# Reading an antibody interface with HesB, swap by swap

The starting design is an antibody Fv that sits across a short helix and the following loop of its target, the Fe-S cluster assembly protein HesB from Streptosporangiaceae. The heavy chain covers the helix, and the light chain meets the loop. All structures here are computer predictions, and every outcome is calculated from the modelled interface rather than measured.

Target sequence: MLTLTDNAVEAIRDLMVGEDVPADAGLRISPKPDEAGTLEVALASTPQAGDQVVEKEDVRVFVAEEAVPILDDKSLDAQPGTPGHPTFRLDRVT

Starting design: VH: QVQLVQSGAEVKKPGASVKVSCKAFGYNFTGDLIHWVRQAPGQGLEWVGWIYPRLNRTRYAQKFQGRVTMTRDTSISTAYMELSRLRSDDTAVYYCARGNERKYFGLDSWGQGTMVTVSS VL: DIQMTQSPSSVSASVGDRVTIACQASQYIEEFLNWYQQRPGKAPQLLIYAASTLESGVPSRFSGSGSGTDFTLTINSLQPEDFATYYCQQTYTRRSTFGGGTKLEIK

A model of the two together, with the target as the first chain:
Amino acid sequence: MLTLTDNAVEAIRDLMVGEDVPADAGLRISPKPDEAGTLEVALASTPQAGDQVVEKEDVRVFVAEEAVPILDDKSLDAQPGTPGHPTFRLDRVT
Amino acid sequence: QVQLVQSGAEVKKPGASVKVSCKAFGYNFTGDLIHWVRQAPGQGLEWVGWIYPRLNRTRYAQKFQGRVTMTRDTSISTAYMELSRLRSDDTAVYYCARGNERKYFGLDSWGQGTMVTVSS
Amino acid sequence: DIQMTQSPSSVSASVGDRVTIACQASQYIEEFLNWYQQRPGKAPQLLIYAASTLESGVPSRFSGSGSGTDFTLTINSLQPEDFATYYCQQTYTRRSTFGGGTKLEIK
């Protein structure tokens, strides 16, 4: 199952505060449709059917069904130095 | 202990501005929202807005948009609310309160309130 | 903006009574509904968050229920200190709103 670092939790929380989305929204990770082998992240109001829901503290991440196997051994991290515009990255869990 | 301490009572004339301060103690000031809520004499609670000190982001109730400005100074853990073009129906007690994100943004710590009286 | 409608606006009751206060949202808010108690001359205090979770130090005679749009606060076996005004608040949207309040008075 995908894990979340403290930096990722903080970054997602910052996005939720800055956007006009419901409090139960989350960050969705899915395959990028026009760029094979890449994933994209976007805010989503609800999970889609088949999404894996990952929760830590008050934040939610929705993993598209197709991305679940890719992310099972990964950790989501963020670069907190870009206020309101975080850069997310994936690391292999060791 | 979490504590919010507000500036003292103000008496203003119509058309003036007022700036109320709210100093936070006992928690990570930048980590939670600071809400401002007012209560006119004998009336209910009215949400004015919030500031997120970490990002200096704000959201205001529609009726105050254009008259209210919320700011902060993270170096002294202090939030401010400034309300301009005051009129008599702005007479109220103004509270600051911490919005705790882990408690569904519940306002779990409140300042003592600042009475602002607007009279000619 | 989401409107929050509390009922009744006031209620008279005696020590030992059971009181139920209703709060209705104009649209879906899941469980992002908080309750506050305000005693005369005091700042409000958080009583319940997430519709049904008691804040630390709140007596078990208080309970909250509901989800979506319809919520209730129940006080079992009223005590003298419970005579206050009660407010609900939604935090589902970024522009939060309060209910109009329910004043609980001694009979």
């Amino acid at each position: 199952m995908l894990t979340l670092t403290d930096n990722a939790v903080e970054a997602i929380r910052d996005l939720m505060v800055g956007e006009d989305v419901p409090a139960d929204a989350g960050l969705r990770i899915s395959p990028k449709p026009d760029e094979a082998g890449t994933l994209e992240v976007a805010l989503a109001s609800t999970p889609q059917a088949g999404d894996q829901v990952v929760e830590k503290e008050d934040v939610r991440v929705f993993v598209a069904e197709e991305a679940v196997p890719i992310l099972d051994d990964k950790s989501l991290d963020a670069q907190p130095g870009t206020p309101g515009h975080p850069t997310f990255r994936l690391d292999r869990v060791t | 202990q979490v504590q919010l301490v507000q500036s003292g009572a103000e008496v203003k004339k119509p058309g003036a501005s007022v700036k109320v301060s709210c100093k936070a103690f006992g928690y990570n000031f930048t980590g939670d929202l600071i809400h401002w809520v007012r209560q006119a004499p004998g009336q209910g609670l009215e949400w004015v807005g919030w500031i997120y000190p970490r990002l200096n982001r704000t959201r205001y109730a529609q009726k105050f948009q254009g008259r209210v400005t919320m700011t902060r100074d993270t170096s002294i853990s202090t939030a401010y609310m400034e309300l301009s073009r005051l009129r008599s129906d702005d007479t109220a007690v103004y509270y600051c309160a911490r919005g705790n994100e882990r408690k569904y943004f519940g306002l779990d710590s409140w300042g003592q309130g600042t009475m602002v009286t607007v009279s000619s | 903006d989401i409107q929050m409608t509390q009922s009744p606006s006031s209620v008279s009751a005696s020590v030992g009574d059971r009181v139920t206060i209703a709060c209705q949202a104009s649209q879906y808010i899941e469980e992002f509904l908080n309750w506050y108690q305000q005693r005369p001359g005091k700042a409000p205090q958080l009583l319940i968050y997430a519709a049904s979770t008691l804040e630390s130090g709140v007596p078990s005679r208080f309970s909250g229920s509901g989800s979506g749009t319809d919520f209730t606060l129940t006080i079992n076996s009223l005590q003298p200190e419970d005579f206050a005004t009660y407010y609900c608040q939604q935090t589902y949207t970024r522009r939060s709103t309060f209910g109009g309040g329910t004043k609980l008075e001694i009979k």

H: and L: mark the antibody's heavy and light chains, and residues without a prefix belong to the target. Numbering runs sequentially along each chain, not by an antibody scheme.

In CDR-H2, H:Trp50 and H:Tyr52 rest against Val17, while H:Tyr52, H:Arg54 and H:Leu55 gather around Asp14. CDR-H3 lies near Arg13 and Asp58. L:Phe32 and L:Tyr92 cover the loop from Pro22 to Asp24, and L:Glu30 pairs with Arg60. Each variant makes one swap in the template, meaning the best design so far.

## The heavy chain around the helix

Q: What does swapping H:tyrosine 104 to lysine do in CDR-H3?

A: It is predicted to strengthen binding, and this variant becomes the template. The tyrosine has no steady contact with the target, and the lysine sits near Arg60, another positive charge. That pairing would normally be unfavorable, so the contacts do not explain the gain.

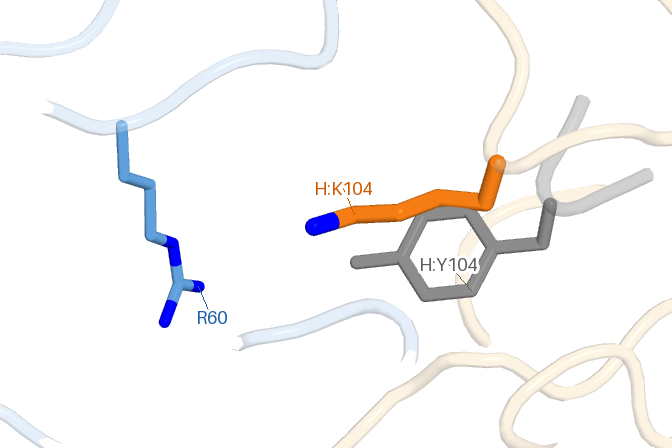
H:tyrosine 104 to lysine beside Arg60, with the old side chain in gray, the new one in orange and the target in blue. Here and below, any dashes link polar atoms that lie close in one sampled model; the text counts only contacts that most of the models share.

Q: How does H:arginine 54 to glycine fare in CDR-H2?

A: The variant is far less likely to bind, by the model, and is dropped. The arginine lies against Glu10 and Asp14 and forms salt bridges with them. With glycine, the antibody cannot be placed reliably, probably because nothing at this position now complements the helix's acidic face.

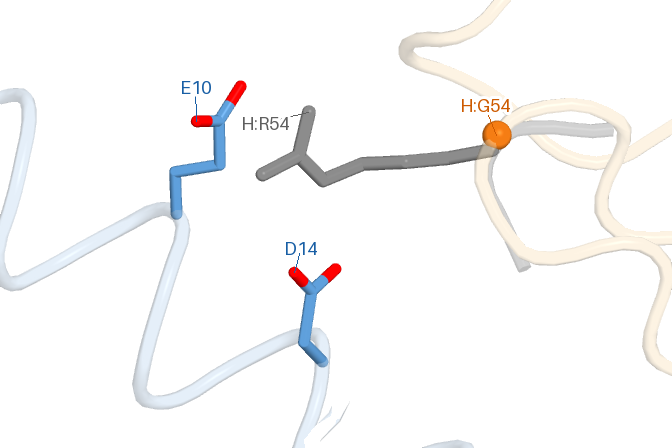
H:arginine 54 to glycine, laid onto the template's pose, with Glu10 and Asp14.

Q: What about H:leucine 33 to lysine, in CDR-H1?

A: This swap is predicted to weaken binding greatly, so leucine stays. H:Leu33 has no consistent target contact, yet the lysine variant has no dependable bound arrangement. Lost contacts cannot account for that, although a charge may be hard to accommodate where a hydrophobic side chain sat.

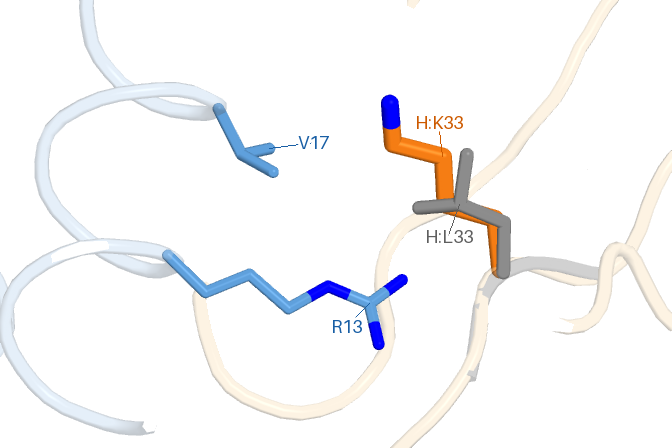
H:leucine 33 to lysine, overlaid on the template's pose, with Arg13 and Val17.

Q: What follows from H:leucine 55 to arginine, in CDR-H2?

A: Predicted binding weakens sharply, and the template is unchanged. The leucine nestles against Asp14, Pro83 and Gly84, whereas the arginine variant yields no trustworthy complex. Arginine could in principle pair with Asp14, but this spot appears to suit a compact nonpolar group.

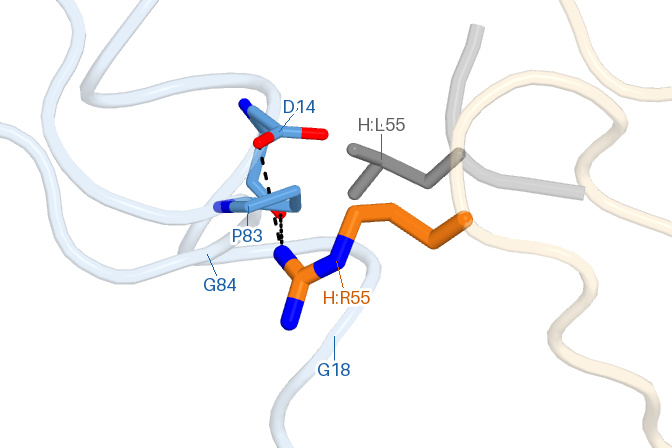
H:leucine 55 to arginine, with Asp14, Gly18, Pro83 and Gly84.

Q: How does the interface respond to H:glycine 31 to valine?

A: Predicted binding is about the same, and glycine is kept. Either residue at this CDR-H1 position only grazes Arg13, so the added bulk seems to find little to engage.

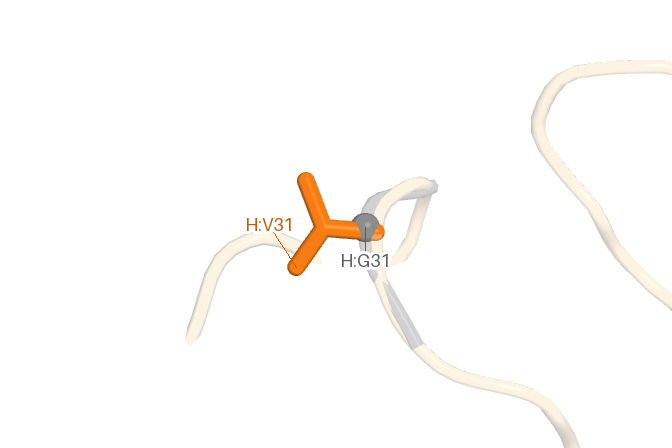
H:glycine 31 to valine, with no target residue close enough to be drawn.

Q: And H:arginine 57 to lysine, in CDR-H2?

A: By the model, the variant is about as likely to bind, so the template stands. The arginine rests on Gly18 and hydrogen bonds to its backbone, while the lysine merely brushes it. That suggests the arginine's hydrogen bond contributes little.

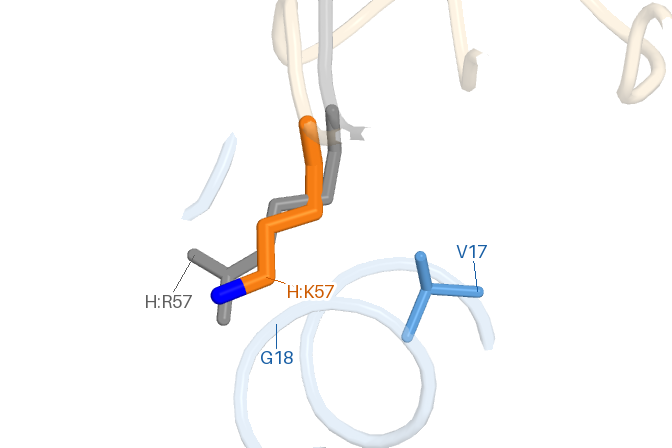
H:arginine 57 to lysine, with Val17 and Gly18.

Q: What happens with H:leucine 55 to lysine?

A: Binding becomes far less likely, by the model, and the swap is discarded. Leucine's fit against Asp14, Pro83 and Gly84 gives way to an uncertain placement of the antibody. Lysine is slimmer than arginine but also long and charged, and is plausibly a poor partner for the proline ring.

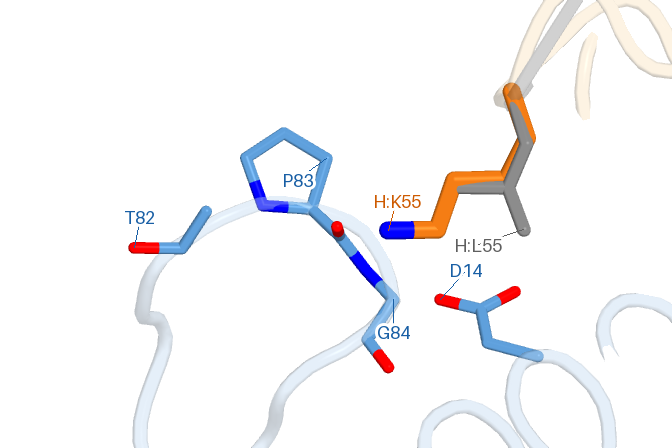
H:leucine 55 to lysine, laid onto the template's pose, with Asp14, Thr82, Pro83 and Gly84.

## Where the helix meets the loops

Q: In CDR-L3, what is the effect of L:arginine 94 to leucine?

A: It is predicted to weaken binding severely, so arginine remains. L:Arg94 hydrogen bonds to the backbone of Met16 and Val21, and the leucine variant has no convincing bound structure. Backbone carbonyls are often exposed where a helix ends, and leucine's inability to donate side-chain hydrogen bonds to them is a likely cause.

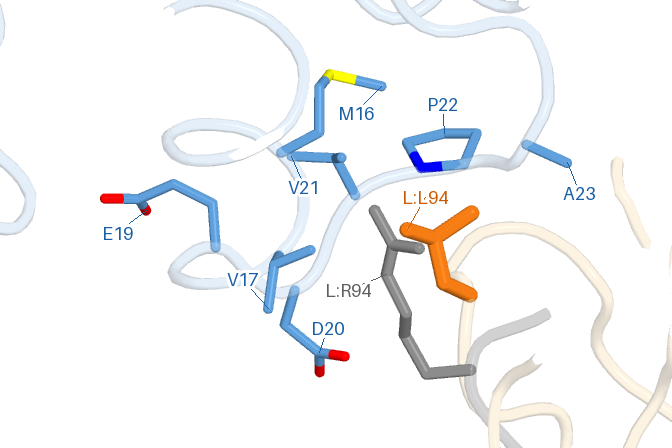
L:arginine 94 to leucine, with Met16, Val17 and the stretch from Glu19 to Ala23.

Q: How does H:leucine 55 to histidine compare with the template?

A: The model makes it far less likely to bind, and leucine is retained. No reliable arrangement replaces the contacts with Asp14, Pro83 and Gly84. Histidine is polar but often neutral, so charge alone probably does not explain this position's preference. Leucine's shape and nonpolar surface may both matter.

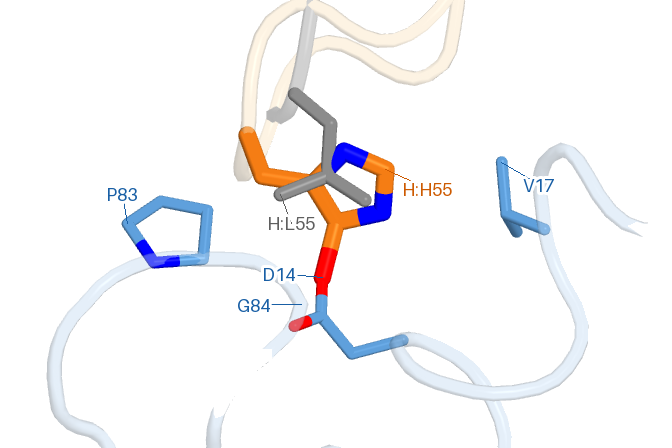
H:leucine 55 to histidine, with Asp14, Val17, Pro83 and Gly84.

Q: What comes of H:arginine 57 to tyrosine?

A: Predicted binding strengthens, and H:Tyr57 joins H:Lys104 in the template. The tyrosine gives up arginine's hydrogen bond to Gly18 but lies against Val17 as well as Gly18. Nearby, H:Arg59 now bonds to the Gly18 backbone and leans on Asp20. A flat ring plausibly covers this nonpolar patch better, while its neighbor satisfies the backbone.

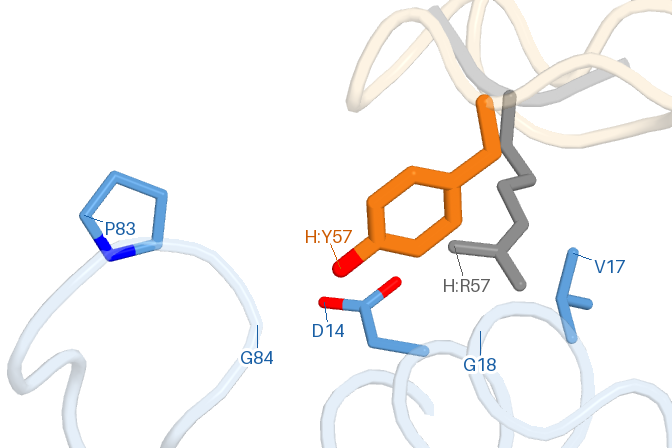
H:arginine 57 to tyrosine, with Asp14, Val17, Gly18, Pro83 and Gly84.

Q: With H:Tyr57 in place, what does H:arginine 54 to glycine do?

A: It is again predicted to weaken binding greatly, and is set aside. Without the salt bridges to Glu10 and Asp14, the model cannot settle on a complex. The tyrosine apparently cannot make up for that charge pairing.

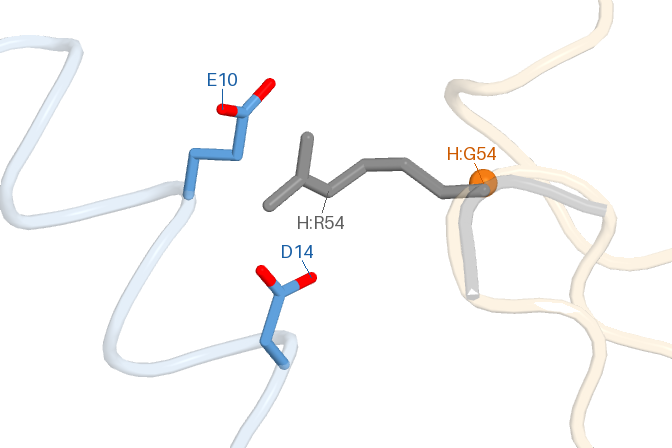
H:arginine 54 to glycine, overlaid on the template's pose, with Glu10 and Asp14.

## CDR-H3 and the surface around Val17

Q: What is the result of H:arginine 102 to tyrosine?

A: The variant is less likely to bind, by the model, so arginine stays. Both side chains touch Glu57, and the contacts alone do not separate them. A positive charge may simply suit that acidic neighbor better.

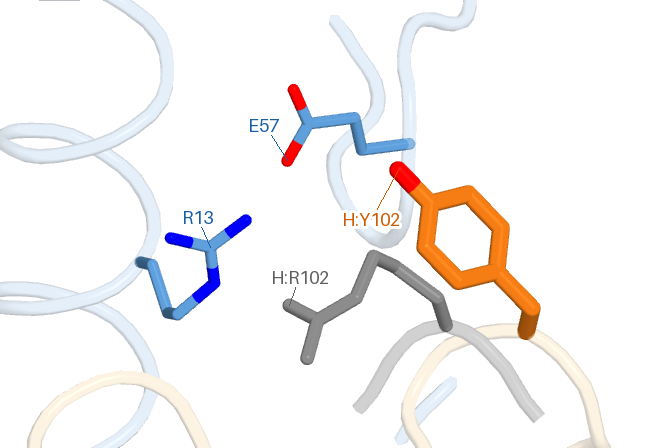
H:arginine 102 to tyrosine, with Arg13 and Glu57.

Q: Next door, how does H:glutamate 101 to phenylalanine fare?

A: The swap is predicted to strengthen binding and enters the template. The glutamate lies against Arg13 and Asp58, with its negative charge close to that of Asp58. Phenylalanine keeps both neighbors and also reaches Val17, so less repulsion and more nonpolar contact may each help. Elsewhere, L:Arg94 trades its backbone hydrogen bond with Val21 for one with Glu19, and H:Arg59 no longer leans on Asp20.

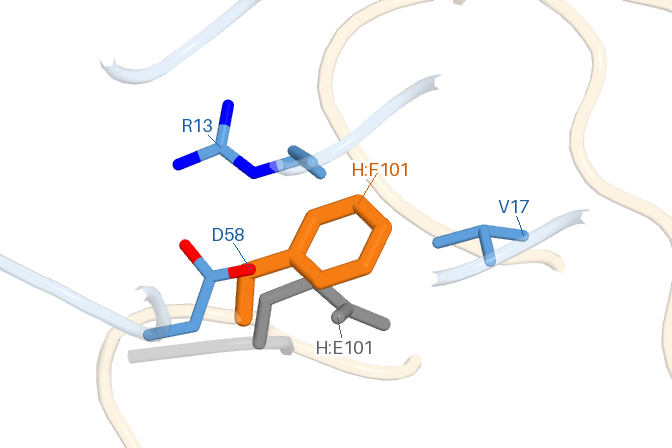
H:glutamate 101 to phenylalanine, with Arg13, Val17 and Asp58.

Q: What about H:phenylalanine 105 to isoleucine?

A: Predicted binding hardly changes, and the template keeps phenylalanine. The ring touches Ala23, whereas isoleucine makes no lasting target contact, and H:Arg59 loses its bond to the Gly18 backbone. Neither interaction seems decisive here.

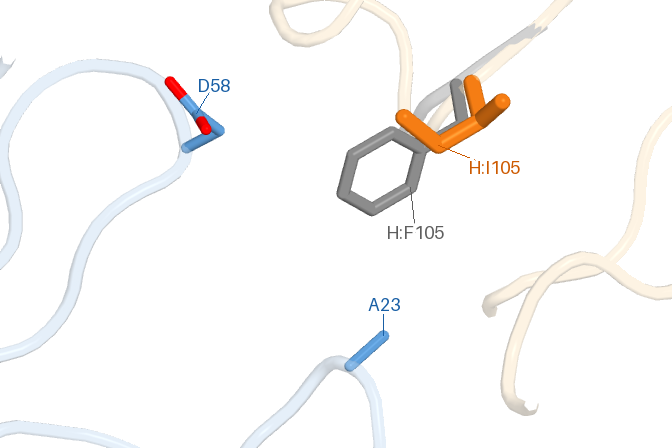
H:phenylalanine 105 to isoleucine, with Ala23 and Asp58.

Q: What does H:phenylalanine 101 to arginine bring?

A: It is predicted to weaken binding and is not carried forward. Arginine still touches Arg13 and Asp58, but it loses Val17 and puts a positive charge beside Arg13. H:Phe105 also leaves Ala23. These costs apparently outweigh new salt bridges from H:Arg101 and H:Arg102 to Glu57, along with the removal of like-charge encounters at H:Arg102 and H:Lys104. Position 101 lies between opposite charges, which may be why a neutral ring beats both glutamate and arginine.

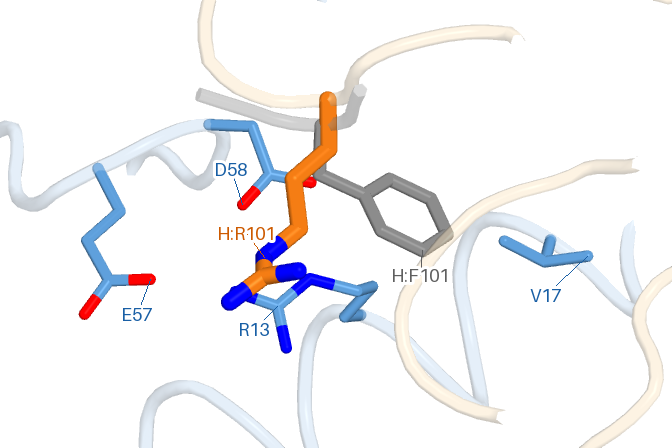
H:phenylalanine 101 to arginine, with Arg13, Val17, Glu57 and Asp58.

Q: Back in CDR-H2, what happens with H:tyrosine 57 to phenylalanine?

A: The variant is about as likely to bind, by the model, and tyrosine remains. Either ring covers Val17 and Gly18, and L:Arg94 now touches Val17 and bonds to its backbone. The ring, more than its hydroxyl, appears to be what counts.

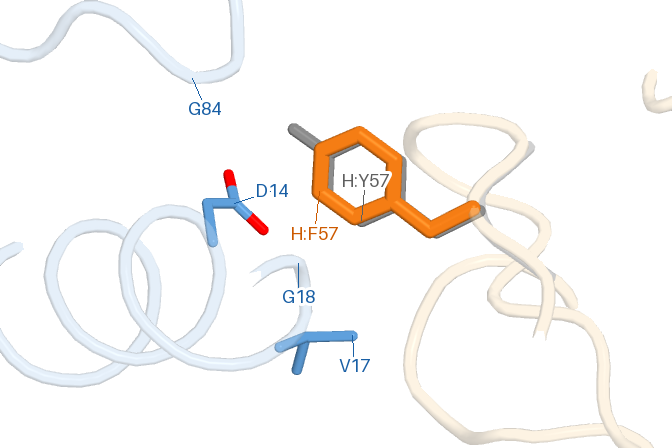
H:tyrosine 57 to phenylalanine, with Asp14, Val17, Gly18 and Gly84.

## The whole interface

The best design combines H:tyrosine 104 to lysine, H:arginine 57 to tyrosine and H:glutamate 101 to phenylalanine. By the model, it is far more likely to bind than the starting design, and its interface is predicted with confidence.

Final design: VH: QVQLVQSGAEVKKPGASVKVSCKAFGYNFTGDLIHWVRQAPGQGLEWVGWIYPRLNYTRYAQKFQGRVTMTRDTSISTAYMELSRLRSDDTAVYYCARGNFRKKFGLDSWGQGTMVTVSS VL: DIQMTQSPSSVSASVGDRVTIACQASQYIEEFLNWYQQRPGKAPQLLIYAASTLESGVPSRFSGSGSGTDFTLTINSLQPEDFATYYCQQTYTRRSTFGGGTKLEIK

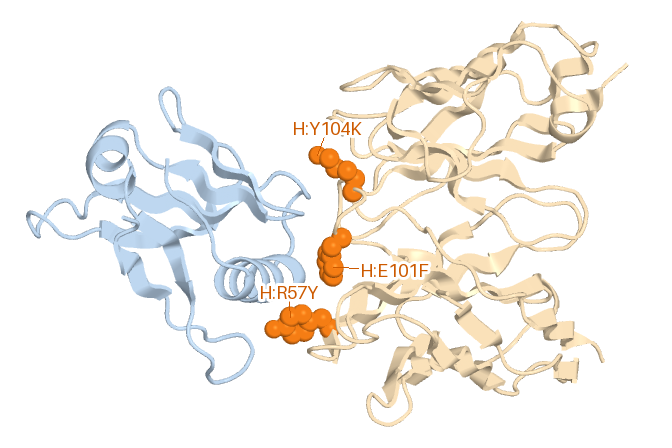
The whole final complex, with the target in pale blue, the antibody in pale orange and the side chains that differ from the start as orange spheres.

Against HesB, the predictions favor a binder that matches the helix's acidic face with H:Arg54, fits nonpolar H:Leu55 between Asp14 and Pro83, and offers hydrogen bonds from L:Arg94 to the backbone around Met16. They also favor aromatic rings around Val17, with tyrosine or phenylalanine at H:57 and phenylalanine at H:101. Arginine is preferred to tyrosine at H:102, as is lysine at H:104, though the reason for the latter is unclear. H:Trp50, H:Tyr52, L:Glu30, L:Phe32 and L:Tyr92 make the same contacts in the starting and final designs, but no variant tests them.

The swaps tried at H:31 and H:105 make little predicted difference. What the predictions discourage is removing the arginine at H:54 or L:94, putting a polar or charged side chain at H:55, introducing lysine at H:33, or placing either charge at H:101.